How can an antibody grip a surface where exposed strand backbone, greasy side chains and a cluster of amides and acids lie side by side? Burying the greasy groups sheds water favorably, but polar groups buried with them need new hydrogen-bond partners. This is the problem posed by YabP, a sporulation protein from Bacillota.

Target sequence: MNDDLANLGQNIILEDRSKLSISGVEQVDNFNENTISLGTVRGGITIKGEDLNISKLNLEDGNVIIDGTINSITYINKEATGGKGGGFLGKMFK

Starting antibody Fv: VH: DVQLQESGPSLVKPSQTLSLTCSVTGDSITSGAWSWIRKFPGNRLEYMGYVLSDRQPDYNPSLKSRISITRDTSKNQYYLDLNSVTTEDTATYYCANGGLRYWGQGTLVTVSA VL: DIVLTQSPATLSVTPGNSVSLSCRASQSIENLLHWYQQKSHESPRLLIKAASTLLSGIPSRFSGSGSGTDFTLSINSVETEDFGMYFCQQNLQNIRTFGGGTKLEIK

Modelled complex:
Amino acid sequence: MNDDLANLGQNIILEDRSKLSISGVEQVDNFNENTISLGTVRGGITIKGEDLNISKLNLEDGNVIIDGTINSITYINKEATGGKGGGFLGKMFK
Amino acid sequence: DVQLQESGPSLVKPSQTLSLTCSVTGDSITSGAWSWIRKFPGNRLEYMGYVLSDRQPDYNPSLKSRISITRDTSKNQYYLDLNSVTTEDTATYYCANGGLRYWGQGTLVTVSA
Amino acid sequence: DIVLTQSPATLSVTPGNSVSLSCRASQSIENLLHWYQQKSHESPRLLIKAASTLLSGIPSRFSGSGSGTDFTLSINSVETEDFGMYFCQQNLQNIRTFGGGTKLEIK
């Protein structure tokens, strides 16, 4: 199969504002109870919420399940730059 | 409901590799991040790193030239390898889930000639 | 690098009295501060997550407050089983850090 994750499209499924399933995920850049930041085939995604937890992660098929209270789901291109290796801002946080 | 258990040697000689196993029951290790923490004599805790997937471990910069955290999903286990140990690596080693809610009982590893 | 500074290093108290333990972060960590108790020969026990959320099974005499850089763990009417080490831990950065601890001991 010559397809990559980008050719499969991306789905975001939110159940009861408490279980979030995302496909096309390539990396996890940040994760804590308030914020989960993902690099995806459609750009960076920032999830804001409360008591967030990654309950399932399979980067081979690009699927992530997040539990918690979901407040927002935002595509953010500049924070999830694919050209900077891993999504860290280097030493900016010192 | 989640239980973690460290296993491995209690004595390691300087310059050798310290290798520990964490066995997890009550949850799958594909669920989130899985951590290693150590406590030195004198009660200082150090977060060593985590594994989130086979391709996305992350390590405390103070250890990153010497540490490897890997997993085996078929055994529901994850591992710590710490290379080139010295007596300063003597500590109690804990495994814990990503939220640091569930901890193993800890295993004391002494590095001594 | 987020440094957590706990004070005091040692706190001596007579059971029945109330105490407050301080944790100060070198930069804002929002409410992403956890508190742990560790007794001799035991694993750390999570008491409070997200600065103020008390975990199930933890006695209500424990409470947490603060946000940003200044955080407090309060124990109302200390009991004998409360003596031991208390650690704060920041959960903002993926590589977590712990404070140096406060030893709570009998006066």
């Amino acid at each position: 199969m010559n397809d990559d994750l980008a050719n499969l499209g991306q789905n975001i499924i939110l159940e009861d504002r408490s279980k979030l399933s995302i496909s096309g995920v390539e990396q996890v850049d940040n994760f804590n109870e308030n914020t989960i930041s993902l690099g995806t085939v459609r750009g960076g995604i920032t999830i804001k919420g409360e008591d967030l937890n990654i309950s399932k992660l399979n980067l081979e098929d690009g699927n992530v399940i997040i539990d918690g209270t979901i407040n927002s789901i935002t595509y953010i291109n500049k924070e999830a730059t694919g050209g900077k290796g891993g999504g860290f801002l280097g030493k900016m946080f010192k | 409901d989640v239980q973690l258990q460290e296993s491995g040697p209690s004595l390691v000689k300087p310059s050798q590799t310290l290798s520990l196993t964490c066995s997890v029951t009550g949850d799958s290790i594909t669920s989130g991040a899985w951590s290693w923490i150590r406590k030195f004599p004198g009660n200082r805790l150090e977060y060593m790193g985590y594994v989130l997937s086979d391709r996305q471990p992350d390590y405390n910069p103070s250890l990153k030239s010497r540490i490897s955290i890997t997993r085996d999903t078929s055994k529901n286990q994850y591992y710590l390898d710490l290379n080139s140990v010295t007596t300063e690596d003597t500590a109690t080693y804990y495994c814990a889930n990503g939220g640091l809610r569930y901890w193993g009982q800890g295993t004391l590893v002494t590095v001594s000639a | 690098d987020i440094v957590l500074t706990q004070s005091p290093a040692t706190l001596s108290v007579t059971p029945g009295n109330s105490v407050s333990l301080s944790c100060r972060a070198s930069q804002s960590i929002e409410n992403l501060l956890h508190w742990y108790q560790q007794k001799s020969h035991e694993s750390p026990r999570l008491l409070i997550k997200a600065a103020s959320t008390l975990l199930s099974g933890i006695p209500s005499r424990f409470s947490g407050s603060g946000s940003g850089t200044d955080f407090t763990l309060s124990i109302n009417s200390v009991e004998t089983e409360d003596f031991g080490m208390y650690f704060c831990q920041q959960n903002l950065q993926n590589i977590r850090t712990f404070g140096g601890g406060t030893k709570l001991e009998i006066k």

Heavy- and light-chain residues carry the prefixes H: and L:, and target residues have none. Numbering runs sequentially along each chain. All structures and outcomes here are model predictions, so experiments could tell a different story.

Initially, the heavy chain meets strand residues V28, F31, S55 and L57, while the light chain reaches from D29 to the loop residues E33 and N34. Each variant is compared with the parent, the best design so far.

## Variant 1

What follows from H:T30R/L:L32F/L:R96N, in CDR-H1, L1 and L3?

Prediction: The variant ranks far lower, with no dependable pose. In the parent, H:T30 pairs backbones with L57, L:L32 rests against N32, E33 and N34, and L:R96 hydrogen-bonds to the F31 backbone. A rigid ring may crowd the loop, or asparagine may fall short of F31. The starting design remains the parent.

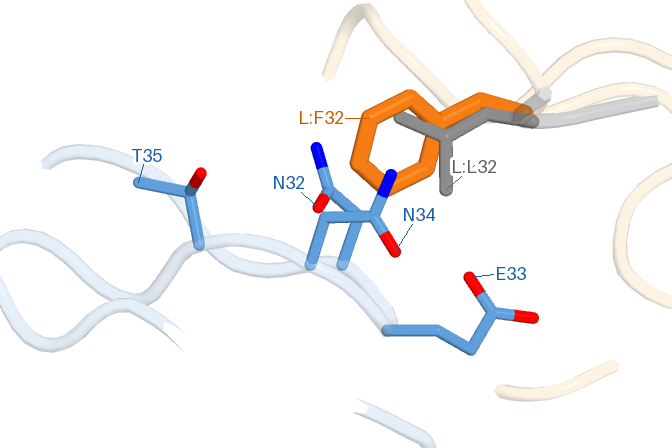
L:L32F beside N32, E33, N34 and T35, with the old side chain gray, the new one orange and target residues blue. Each close-up shows one of several predicted models, with close polar atoms joined by dashes; the text follows the consensus of the predictions, so the two can differ.

## Variant 2

How does H:S53P/L:L32Q fare, placing proline in CDR-H2 and an amide in CDR-L1?

Prediction: It ranks far lower and cannot be placed reliably. The parent's H:S53 touches L59, and proline could distort that part of the binder loop. Glutamine also replaces the nonpolar surface that L:L32 presents to N32 through N34. Either could be responsible.

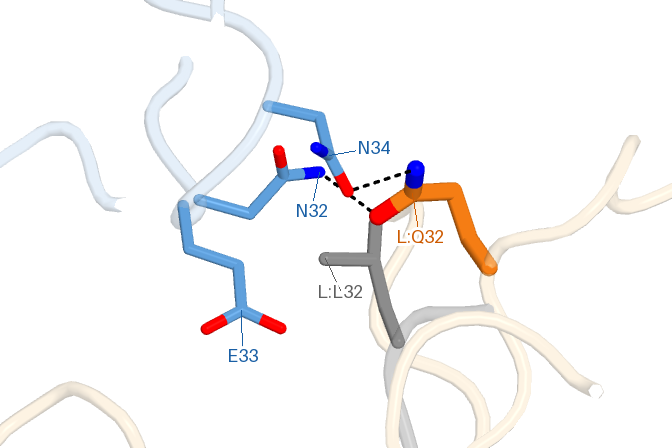
L:L32Q with N32, E33 and N34.

## Variant 3

What does H:S31T/H:L52A/L:E30G do across CDR-H1, H2 and L1?

Prediction: The ranking falls far lower, and the binding geometry becomes uncertain. Alanine removes most of the side chain with which H:L52 covers V28 and L57, and glycine cannot reproduce the L:E30 side chain's hydrogen bond to N34. Threonine keeps a hydroxyl but adds a branch where H:S31 bonds to the S55 backbone.

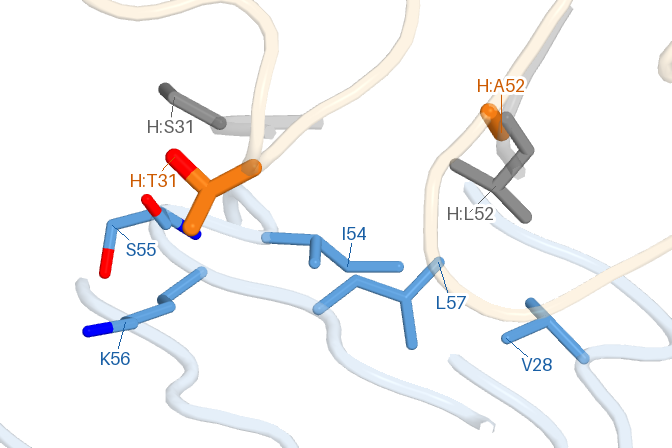
H:L52A and H:S31T near V28, I54, S55 and L57.

## Variant 4

Where does H:G98N/L:L92Y/L:R96K, in CDR-H3 and L3, stand?

Prediction: This variant ranks higher and becomes the parent. H:N98 hydrogen-bonds to N53, where glycine had no lasting contact. L:Y92 keeps the backbone bond to N32, while L:K96 gives up arginine's bond and only grazes F31. Elsewhere, H:L52 gains contact with F31. The added contacts may outweigh the lost bond, though no single substitution can be credited.

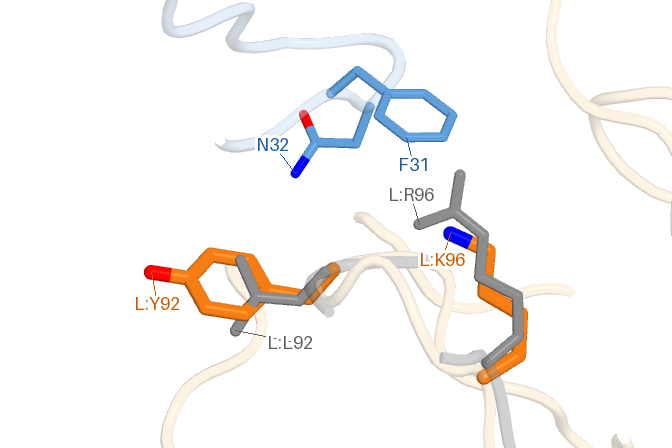
L:L92Y and L:R96K with F31 and N32.

## Variant 5

What comes of H:N98P/L:L32I/L:Y92I, in CDR-H3, L1 and L3?

Prediction: It ranks higher, and all three substitutions carry forward. H:P98 only brushes N53, so the asparagine's bond is dispensable in this combination. L:I32 keeps N32 and N34 but loses E33, and L:I92 bonds through its backbone to N30 as well as N32.

Meanwhile, H:L52 leaves V28, and H:D54 settles against N58 and L59, bonding to the L59 backbone. The gain may come from a small resettling of the interface that satisfies more backbone groups.

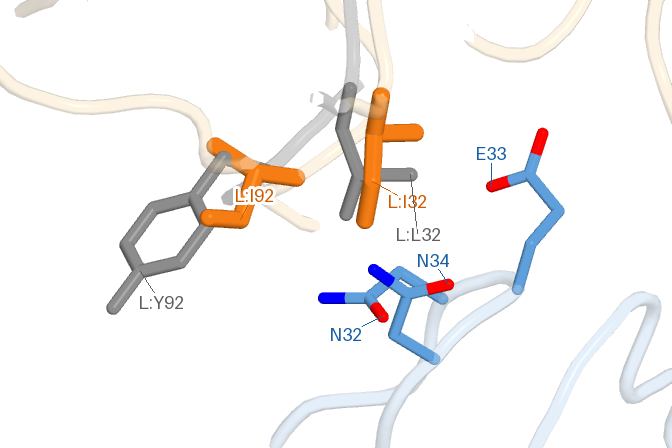
L:L32I and L:Y92I near N32, E33 and N34.

## Variant 6

How do CDR-H1 and L1 respond to H:S31L/L:E30K?

Prediction: The pair ranks far lower, leaving no convincing complex. Leucine lacks the hydroxyl that H:S31 offers the S55 backbone. Lysine reverses the charge of L:E30 and cannot accept a hydrogen bond from N34. Losing polar partners at both ends of the site is a plausible cause.

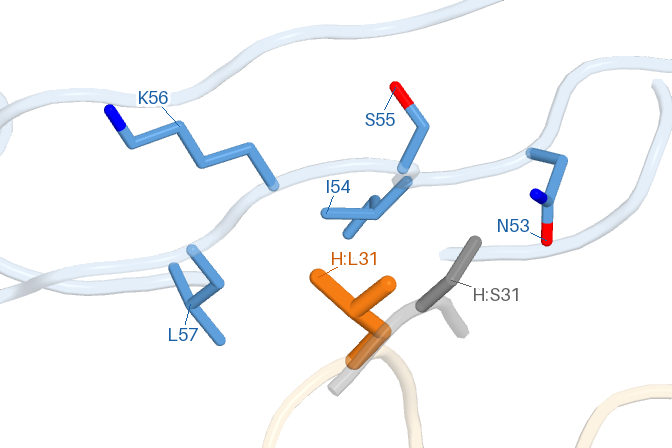
H:S31L beside the target segment from N53 to L57.

## Variant 7

What is the effect of H:G32T/H:L52E/L:N94Q, in CDR-H1, H2 and L3?

Prediction: The design ranks far lower, with its placement unresolved. In the parent, H:G32 pairs backbones with I54, an approach that a side chain might obstruct. Glutamate brings charge to where H:L52 meets the hydrophobic F31, I54 and L57. Glutamine lengthens L:N94, perhaps misaligning its bonds to the D29 and F31 backbone.

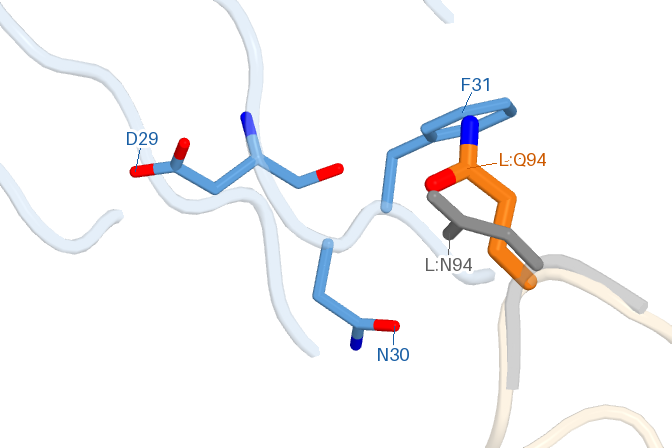
L:N94Q with D29, N30 and F31.

## Variant 8

How does H:P98T/L:E30M/L:K96R, in CDR-H3, L1 and L3, compare?

Prediction: Far lower is where it ranks, and no trustworthy pose emerges. H:P98 and L:K96 touch N53 and F31 only lightly, so their contacts explain little, and the starting design accommodates L:R96. Methionine's lack of a carboxylate for N34 is one suspect, as is altered loop shape without the proline.

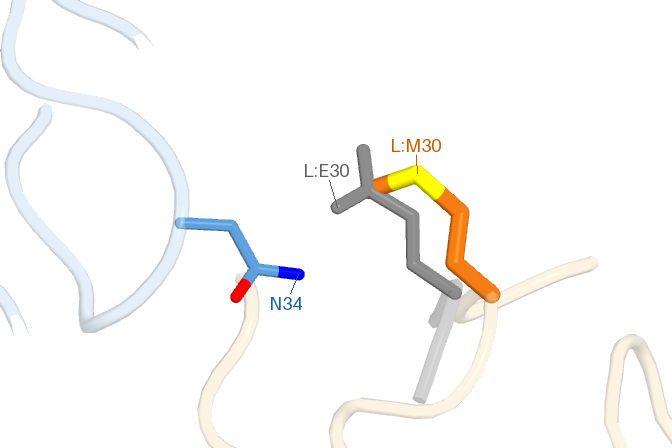
L:E30M beside N34.

## Variant 9

What happens with H:Y50H/H:L52P/L:I32V, in CDR-H2 and L1?

Prediction: It ranks far lower and has no well-defined docking. In the parent, H:Y50 lies against F31, H:L52 against F31, I54 and L57, and L:I32 against N32 and N34. Each replacement is smaller, so packing may thin on both chains, and proline could also bend CDR-H2.

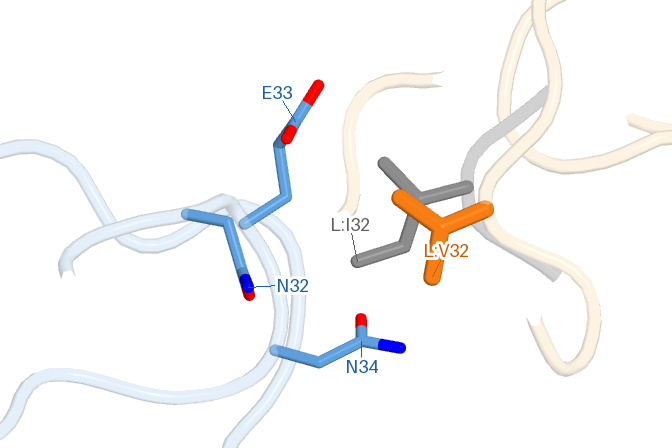
L:I32V with N32, E33 and N34.

## Variant 10

What results from H:G32V/H:D54G, which removes a glycine from CDR-H1 and adds one to H2?

Prediction: The variant ranks far lower, without a reliable fit. Like threonine, valine branches near the backbone and may disrupt the H:G32 pairing with I54. Glycine also strips the side chain from H:D54, which in the parent lies against N58 and L59 and bonds to the backbone of L59 and E60.

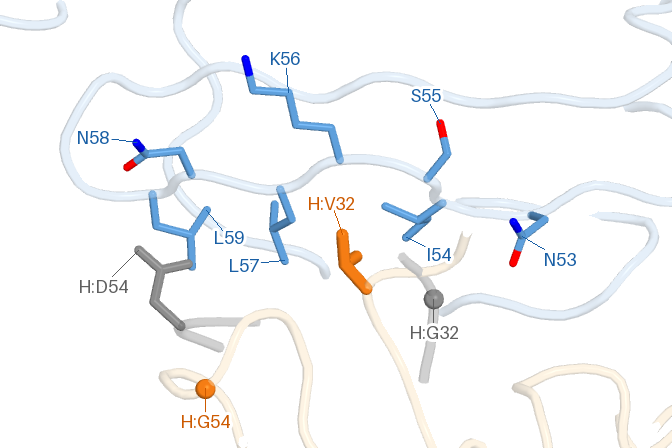
H:G32V and H:D54G along the target from N53 to L59.

## Variant 11

How does CDR-H2 take H:L52S/H:S53N/H:R55N?

Prediction: This set ranks far lower, and its pose is in doubt. Serine withdraws the hydrophobic bulk of H:L52, and asparagine alters H:S53, which bonds to the L57 backbone. The parent's H:R55 lies along V28 and L59 while bonding to the V28 and D29 backbone, a span probably too long for asparagine.

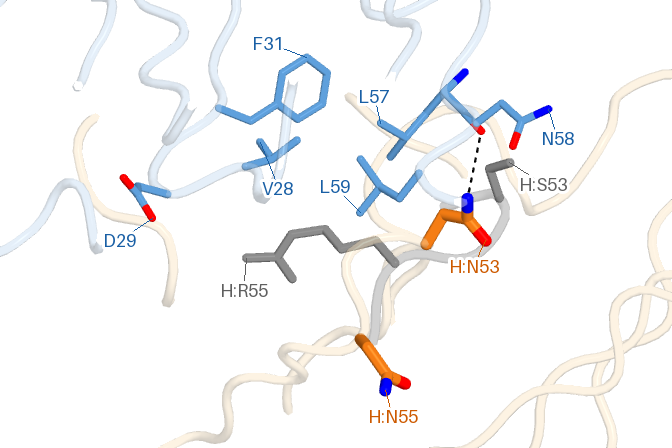
H:R55N and H:S53N near V28, D29, L57 and L59.

## Variant 12

What about H:A33Y/H:L52R, two larger side chains in CDR-H1 and H2?

Prediction: They rank far lower together, yielding no credible arrangement. H:A33 and H:L52 both touch F31 in the parent. Tyrosine may need more room than alanine's niche provides, while arginine would carry charge into the patch formed with I54 and L57.

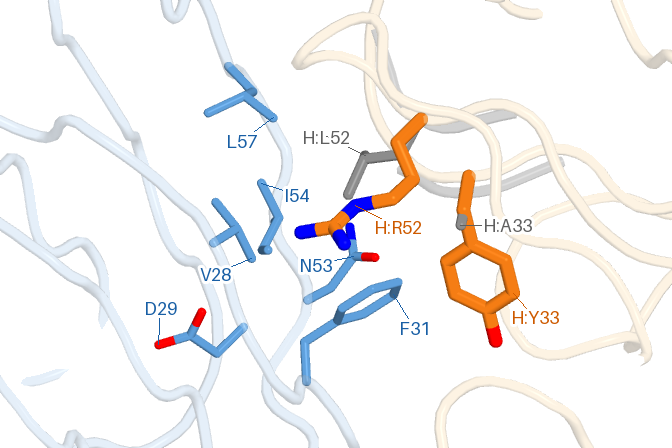
H:L52R and H:A33Y around F31, I54 and L57.

## Variant 13

Where does H:S31L/L:N31H/L:N94G, in CDR-H1, L1 and L3, land?

Prediction: It lands far lower, with no settled binding mode. The parent bonds to the S55 backbone through H:S31, to N34 through L:N31, and to the D29 and F31 backbone through L:N94. Leucine and glycine remove polar side chains and histidine changes the geometry, so several anchors may fail together.

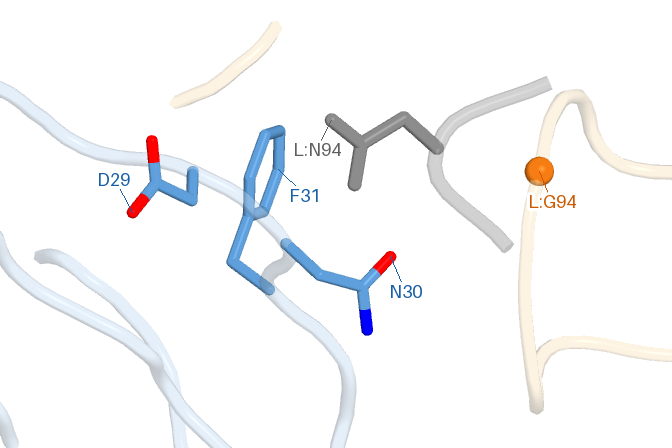
L:N94G with D29, N30 and F31.

## Variant 14

How does H:S31T/H:L52F/H:S53F perform in CDR-H1 and H2?

Prediction: The variant ranks lower, though it retains a pose. H:F52 covers F31, I54 and L57 as leucine does. H:F53 spreads over I54 through L57 but loses serine's bond to the L57 backbone, and H:T31 now only skims S55. The H:G32 pairing with I54 disappears, as do the H:D54 contact with N58 and bond to L59. Added bulk seems to cost more in hydrogen bonds than it returns in packing, so the parent stays.

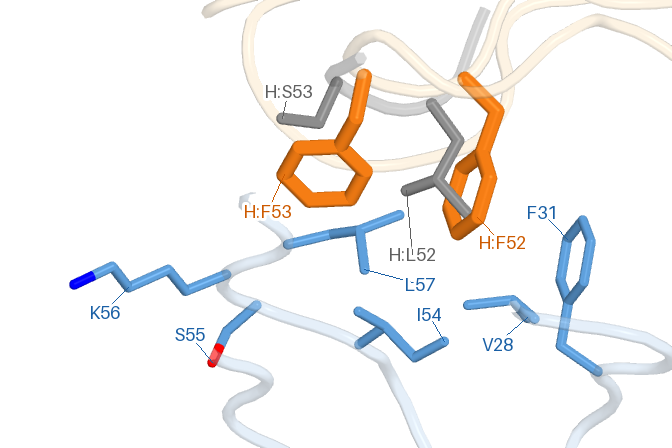
H:L52F and H:S53F near F31, I54, S55, K56 and L57.

## Variant 15

What do the leucines of H:Y50L/L:I32L bring to CDR-H2 and L1?

Prediction: The pair ranks higher and is kept. H:L50 still touches F31, so an aromatic ring is not required there. L:L32, the starting residue, regains E33 alongside N32 and N34. Elsewhere, H:R55 adds contact with L57, while L:N91 stops resting against E33. Leucine may fit either position more comfortably, but the effects are not separated.

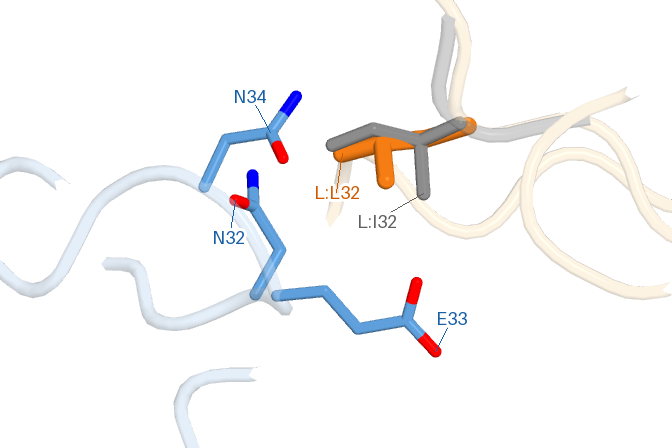
L:I32L with N32, E33 and N34.

## What the target asks for

The best design is variant 15, which carries H:Y50L/H:G98P/L:L92I/L:R96K relative to the start. It ranks far higher than the starting design, with a confidently predicted interface.

Final sequence: VH: DVQLQESGPSLVKPSQTLSLTCSVTGDSITSGAWSWIRKFPGNRLEYMGLVLSDRQPDYNPSLKSRISITRDTSKNQYYLDLNSVTTEDTATYYCANPGLRYWGQGTLVTVSA VL: DIVLTQSPATLSVTPGNSVSLSCRASQSIENLLHWYQQKSHESPRLLIKAASTLLSGIPSRFSGSGSGTDFTLSINSVETEDFGMYFCQQNIQNIKTFGGGTKLEIK

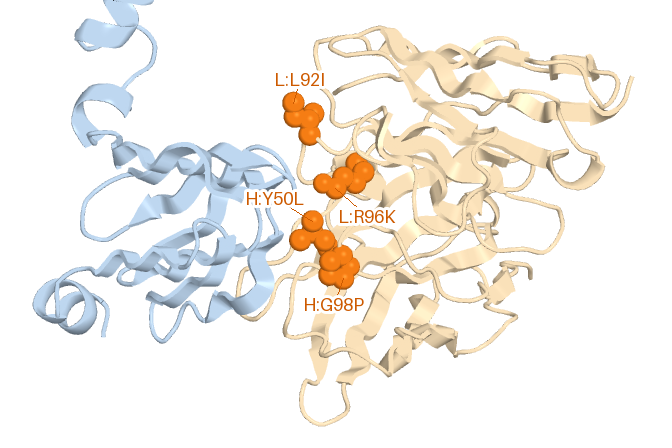
The final complex, with the target pale blue, the binder pale orange and side chains that differ from the start as orange spheres.

Because substitutions always come in groups, preferences at single positions are inferences. The predictions favor a compact hydrophobic center: small H:A33 and leucines at H:50 and H:52 against F31, with H:L52 also covering I54 and L57. Every variant that shrinks or charges H:52 ranks far lower.

Around that center, they favor partners for the target's backbone. These are small H:S31, H:G32 and H:S53 along I54 to L57, H:D54 at L59 and E60, long H:R55 at V28 and D29, and L:I92 and L:N94 along D29 to N32. At the polar loop, the favored design keeps L:E30 and L:N31 bonded to N34, L:H34 bonded to E33, and an aliphatic leucine at L:32. The framework's L:K49 forms a salt bridge with D51, though neither it nor L:H34 is varied.

The modelled results argue against bulk beside the I54 to L57 strand, charge or cavities around F31, and loss of the polar side chains that meet N34 and the exposed backbone.